# Side-chain swaps in a minibinder against TusB

The target was the sulfurtransferase complex subunit TusB from Halomonadaceae.

Target sequence: MLHILNKPPHSDAAVQMLNALSNGDSVVLIEDGVQAALYPEWQGWATSAASIFMLAEDAISRGIHSIAITHGLPLIEMDGFVALTEQHEQIISWY

Starting binder sequence: MSEEELKEFKKIRKEFKEKFKELRKKLQEGDSEEAQKELRSLKEEFIEFLTEFGQNMIVFKAKEDE

All structures and binding effects described here were computed, and none was measured experimentally.

## Design 1

The starting binder, which served as the first baseline, received Arg13→Tyr/Leu50→Glu. Arg13 in helix 1 had rested on target Val82, Thr85 and Glu86 and hydrogen-bonded to the Thr85 backbone, while Leu50 in helix 2 had touched target Thr85.

The design ranked far worse and could not be placed reliably on the target. Tyrosine may have failed to reproduce arginine's hydrogen bond, and glutamate probably put a charge where nonpolar packing was needed.

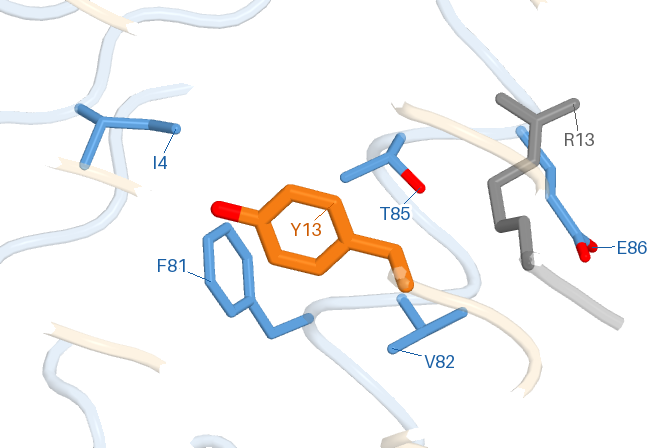
Arg13→Tyr near target Val82, Thr85 and Glu86, with the old side chain in gray, the new one in orange and target residues in blue. The close-ups each come from a single predicted structure, whose polar contacts are dashed; the text goes by what most predictions agree on, which may be fewer bonds.

## Design 2

Arg24→Phe/Leu39→Phe/Ile47→Pro altered both helices. Arg24 in helix 1 had formed salt bridges with target Glu77 and Asp79. In helix 2, Leu39 had contacted target Glu57 and Met78, and Ile47 had met target Phe81.

The predicted effect was strongly negative, and no dependable binding arrangement emerged. Likely causes included removing a positive charge from an acidic patch and breaking the hydrogen bonding of helix 2 with proline.

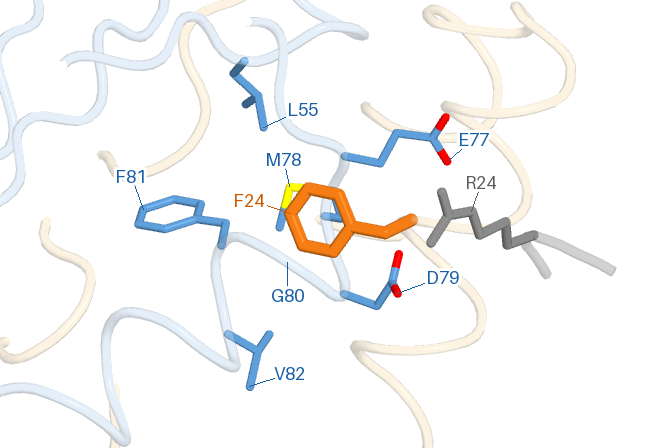
Arg24→Phe, overlaid on the baseline pose, near target Glu77, Met78 and Asp79.

## Design 3

The swaps were Phe46→Trp/Ile58→Tyr/Phe60→Tyr. Phe46 in helix 2 had lain against target Met78, Phe81, Val82 and Thr85. In the binder's C-terminal loop, Ile58 had touched target Ile92 and paired with the backbone of Ile91 and Ser93. Phe60 had contacted target Gln16 and Trp94 and bonded to the Ser93 backbone.

This design was a poorer predicted binder. The binder shifted, and Trp46 hydrogen-bonded to target Thr85 but left Met78, while binder Arg13 lost its hold on that threonine. Both tyrosines kept the backbone pairing, so the bulkier ring at position 46 was a plausible but unproven cause.

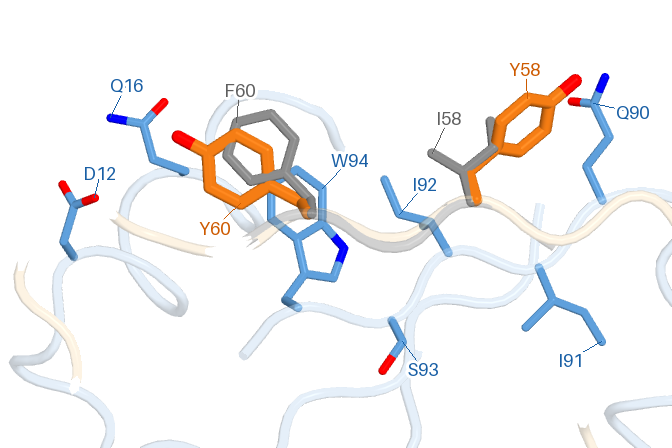
Phe60→Tyr and Ile58→Tyr with target Gln16 and the stretch from Gln90 to Trp94.

## Design 4

In Phe20→Gln/Gln55→Phe/Ile58→Phe, the first swap replaced a helix 1 ring that had covered target Met78, Asp79 and Val82. Gln55 in helix 2 had lacked a stable partner, and Ile58 had run alongside the target strand.

The modelled interface deteriorated sharply, leaving no well-defined complex. Polar glutamine probably suited the methionine and valine surface poorly, although the added phenylalanines may also have contributed.

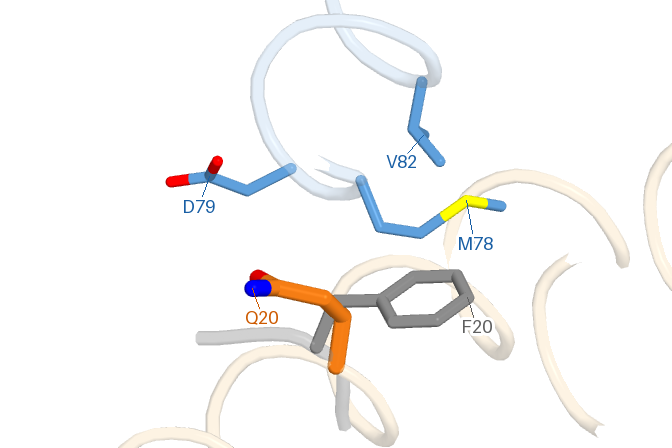
Phe20→Gln beside target Met78, Asp79 and Val82.

## Design 5

Phe20→Met/Phe46→Trp changed the two binder rings that had shared target Met78 and Val82.

A much weaker binder was predicted. Met20 retained those two contacts but lost target Asp79. Trp46 left target Met78 and Phe81 and hydrogen-bonded to Thr85, which binder Arg13 again released. The resemblance to design 3 suggested that tryptophan fitted the hydrophobic patch poorly and displaced the arginine.

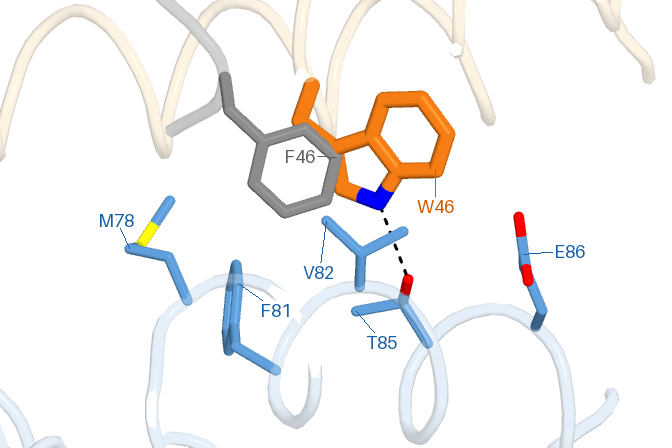
Phe46→Trp among target Met78, Phe81, Val82, Thr85 and Glu86.

## Design 6

Phe20→Met/Lys61→Arg/Ala62→Glu paired the same helix 1 swap with two in the loop. Lys61 had leaned on target Tyr95, and Ala62 had touched target Asp12 and Ala13 while bonding to the Tyr95 backbone.

The predicted effect was negative. Met20 again missed target Asp79, Arg61 only grazed target Tyr95, and Glu62 scarcely reached target Lys7 and Tyr95. Glutamate may have been too large for alanine's place, or repelled by target Asp12.

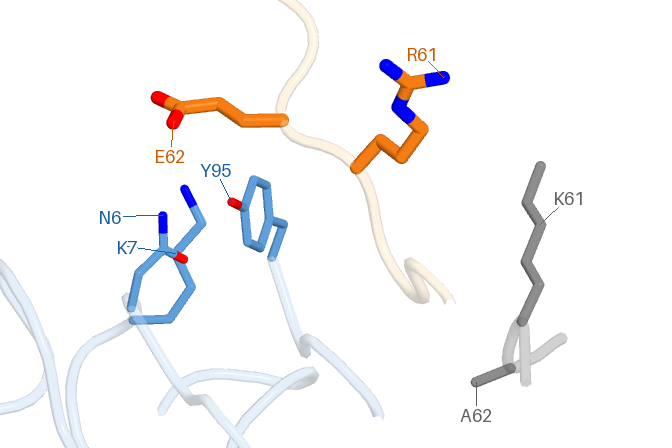
Ala62→Glu and Lys61→Arg near target Asn6, Lys7 and Tyr95, with the old binder overlaid on the new pose.

## Design 7

Both swaps in Glu15→Gln/Lys21→Ile lay in helix 1. Glu15 had made no lasting target contact, whereas Lys21 had rested against target Asp79.

The design ranked better and became the baseline. Gln15 stayed out of the interface, and Ile21 kept the contact with target Asp79. Binder Arg24 now also lay against that aspartate but lost its salt bridge to target Glu77. Isoleucine may have firmed up local packing, but the contacts did not clearly explain the gain or assign it to either swap.

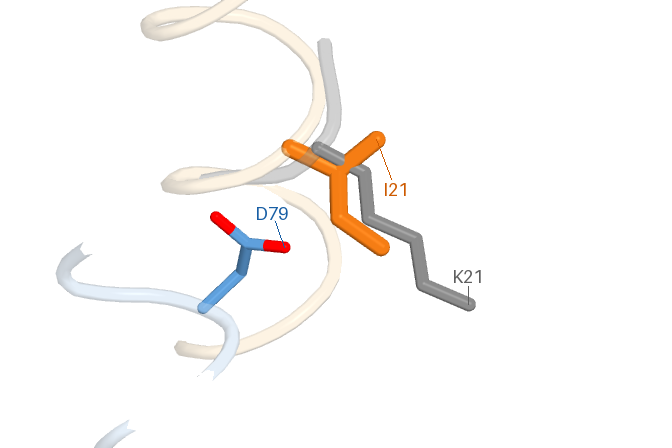
Lys21→Ile beside target Asp79.

## Design 8

Arg13→His/Phe60→Met was applied to the new baseline. There, Arg13 had still spanned target Val82, Thr85 and Glu86, and Phe60 had lain against target Ser93 and Tyr95.

The result was a far poorer predicted binder. His13 hydrogen-bonded to target Thr85 and Glu86 but missed Val82. Met60 touched target Ile92 and Trp94 and paired with the backbone of Ser93 and Tyr95. Binder Ile21 and Ile47 lost their contacts, suggesting that added loop bonds could not offset looser packing of the helices.

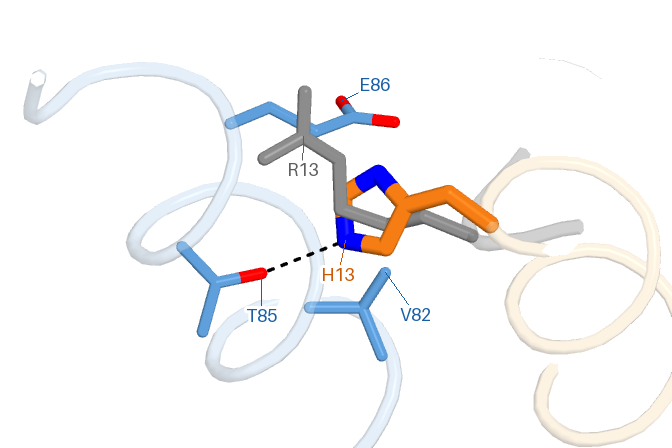
Arg13→His with target Val82, Thr85 and Glu86.

## Design 9

Lys11→Arg/Met57→Gln/Asp65→Asn involved one helix 1 position and two in the loop. Only Met57 had reached the target, brushing its Glu89 and Ile91.

The ranking was essentially unchanged, and the baseline was kept. Gln57 made faint contact with target Glu89, Gln90 and Ile91, while Arg11 and Asn65 found no regular partner. These side chains probably contributed little to the interface.

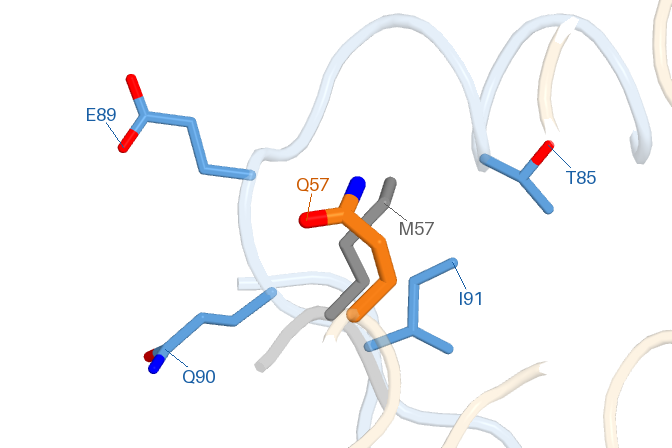
Met57→Gln near target Glu89, Gln90 and Ile91.

## Design 10

Arg13→Met/Phe60→Trp/Lys61→Arg replaced the arginine bonded to target Thr85, the ring on target Ser93 and Tyr95, and a lysine that had skimmed target Trp94 and Tyr95.

The design was expected to be a weaker binder. Met13 touched only target Glu86, and Arg61 hardly met target Tyr95. Trp60 spread across target Asp12, Ala13, Gln16, Ile92 and Trp94, with backbone bonds to Ser93 and Tyr95. As in design 8, a more engaged loop apparently did not compensate for losing binder Arg13.

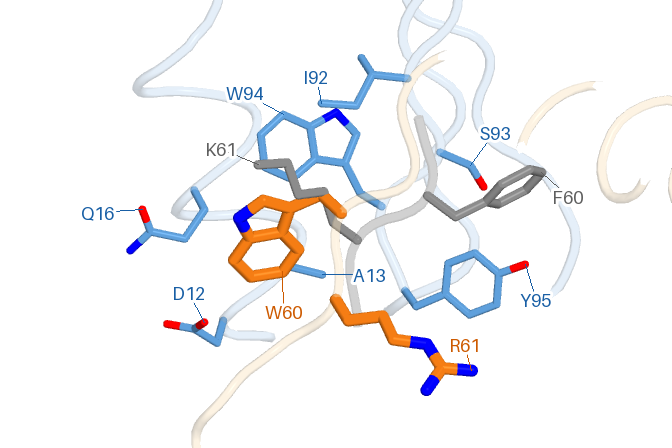
Phe60→Trp and Lys61→Arg with target Asp12, Ala13, Gln16 and Ile92 to Tyr95.

## Design 11

Phe20→Leu/Arg24→Ala/Leu39→Gln changed three residues around target Met78. Phe20 and Leu39 had both touched it, and Arg24 had contacted target Glu77 and formed a salt bridge with Asp79.

The modelled interface deteriorated greatly. Leu20 and Ala24 reached only target Met78, although Gln39 kept leucine's partners. Binder Arg13 lost target Val82 and Thr85, and binder Glu44 approached the like-charged target Glu31. The smaller helix 1 side chains probably gave up both hydrophobic coverage and charge pairing.

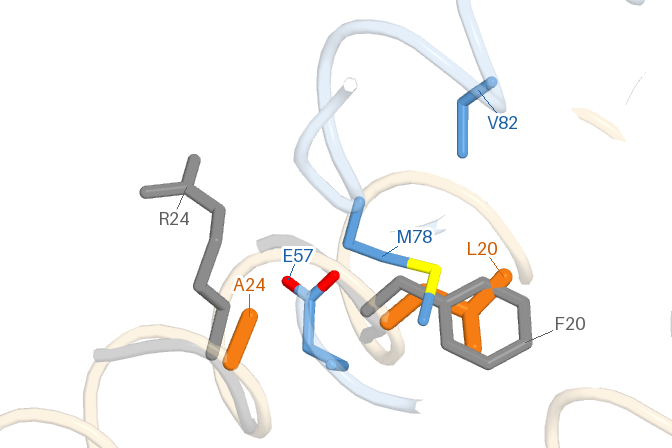
Phe20→Leu and Arg24→Ala near target Glu57, Met78 and Val82, with the old binder overlaid on the new pose.

## Design 12

Phe20→Asn/Arg24→Pro/Val59→Ile removed the ring over target Met78 and Val82 and the arginine paired with target Asp79. Val59 in the loop had only brushed target Ile92 and Ser93.

This combination ranked far worse, and its position on the target was uncertain. A polar residue on the hydrophobic patch and a proline within helix 1 were likelier causes than the conservative loop swap.

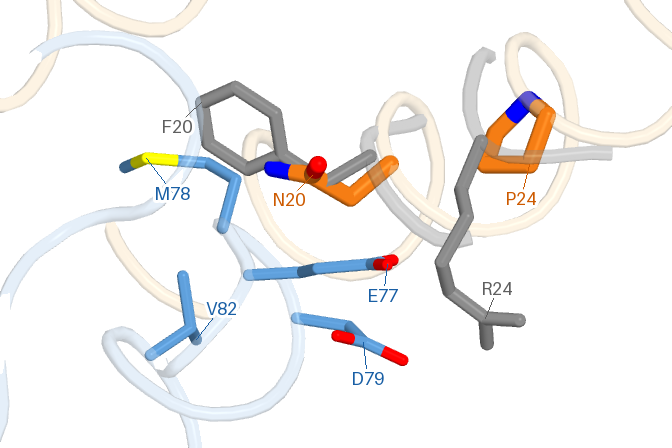
Phe20→Asn and Arg24→Pro with target Glu77, Met78, Asp79 and Val82.

## Design 13

Glu48→Ala/Thr51→Asp altered two helix 2 residues that had made no persistent target contact.

The predicted effect was neutral, so neither swap was retained. The new side chains also stayed clear of the target. Binder Ile58 and Phe60 gained backbone bonds to target Ser93 and Tyr95, while binder Ile47 lost target Phe81, changes that may have been minor or offsetting.

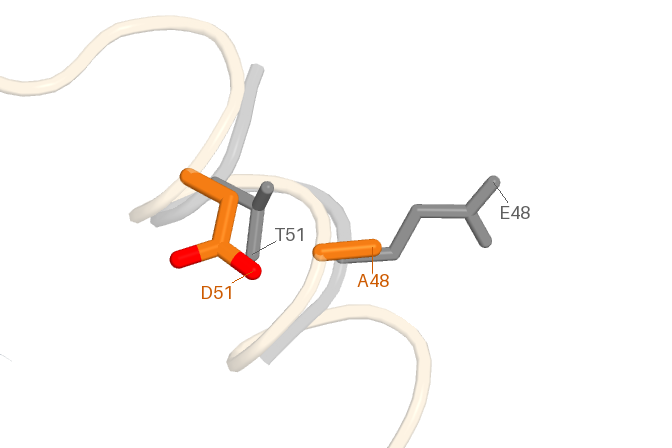
Thr51→Asp and Glu48→Ala, with no target residue close enough to be drawn.

## Design 14

Lys14→Ala/Thr51→Asp changed one position in each helix, neither of which had engaged the target consistently.

The design ranked about level with the baseline, which stayed in place. Binder Phe60 gained a backbone bond to target Tyr95, and binder Arg24 lost its packing against target Asp79. Ala14 and Asp51 remained outside the interface, which probably explained why they were tolerated.

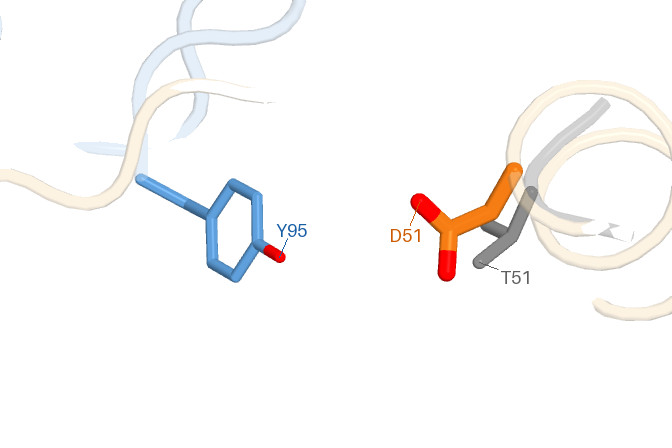
Thr51→Asp with target Tyr95.

## Design 15

Ala35→Leu/Ile47→Leu/Thr51→Asp lay entirely in helix 2. Of the old residues, only Ile47 had held a target contact, with Phe81.

The modelled interface improved, and all three swaps entered the baseline. Leu47 touched target Ile30 as well as Phe81, while Leu35 and Asp51 had no stable partners. Leucine branches farther from the backbone than isoleucine and may have filled this hydrophobic site better. No design isolated that swap, however, so indirect help from the other two remained possible.

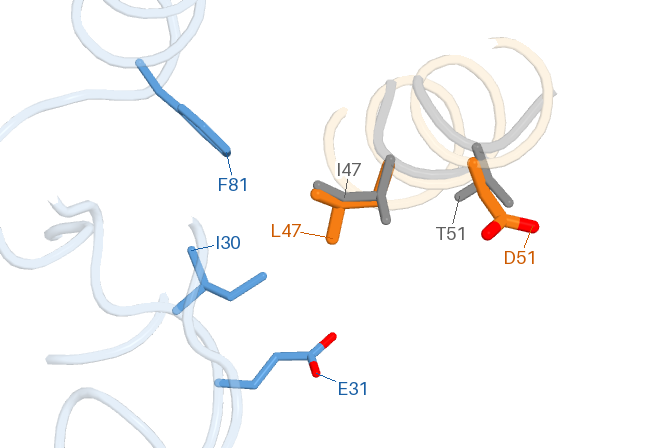
Ile47→Leu and Thr51→Asp with target Ile30, Glu31 and Phe81.

## Design 16

The swaps were Arg40→Glu/Phe60→Trp. In the updated baseline, Arg40 in helix 2 had formed a salt bridge with target Glu57, and Phe60 had lightly touched target Ser93, Trp94 and Tyr95.

The design was a poorer predicted binder and was not kept. Glu40 sat near target Asp58, and binder Lys17 and Leu39 lost some packing. Trp60 met target Trp94 and bonded to the backbone of Ser93 and Tyr95. Exchanging charge attraction for repulsion probably outweighed any gain in the loop.

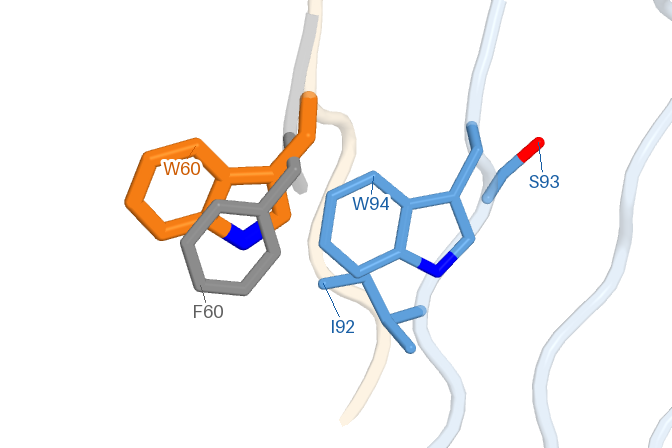
Phe60→Trp beside target Ile92, Ser93 and Trp94.

## Final design and predicted preferences

Design 15 was the best overall and ranked better than the starting binder. It carried Glu15→Gln/Lys21→Ile/Ala35→Leu/Ile47→Leu/Thr51→Asp, and its interface was predicted with confidence.

Final binder sequence: MSEEELKEFKKIRKQFKEKFIELRKKLQEGDSEELQKELRSLKEEFLEFLDEFGQNMIVFKAKEDE

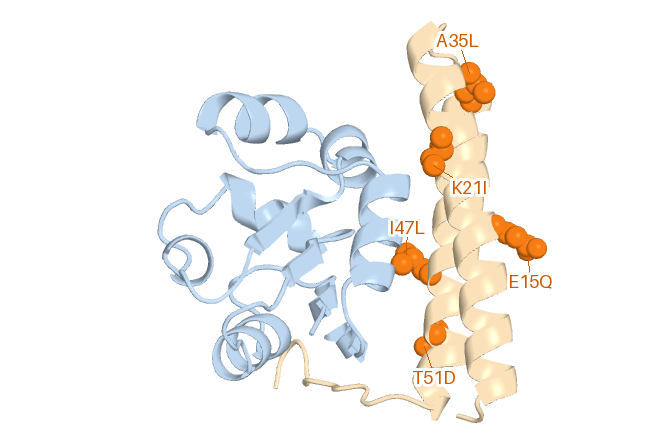
The whole final complex, with the target in pale blue, the binder in pale orange and side chains that differ from the start as orange spheres.

The predictions favored a hydrophobic center over target Met78, Phe81 and Val82, supplied by binder Phe20, Phe46, Leu39 and Leu47. Leu47 extended this surface to target Ile30, and Ile21 bordered it at target Asp79. Every design with a smaller or polar residue at binder position 20, or tryptophan at 46, ranked worse, although each also contained other swaps.

Around that center, the predictions favored long, positively charged side chains facing the target's acidic rim. Binder Lys17 paired with target Glu86, binder Arg24 with target Asp79, binder Arg40 with target Glu57, and binder Lys43 with target Glu57 and Asp58. At binder position 13, arginine combined packing against target Val82 with a bond to the Thr85 backbone, and no design that replaced it matched the baseline.

Swaps confined to positions with little or no target contact were tolerated, and extra contacts from the C-terminal loop did not by themselves signal a better design. The predictions argued against prolines in the helices, acidic residues facing the acidic rim, and any trade of helix packing for a more closely attached loop.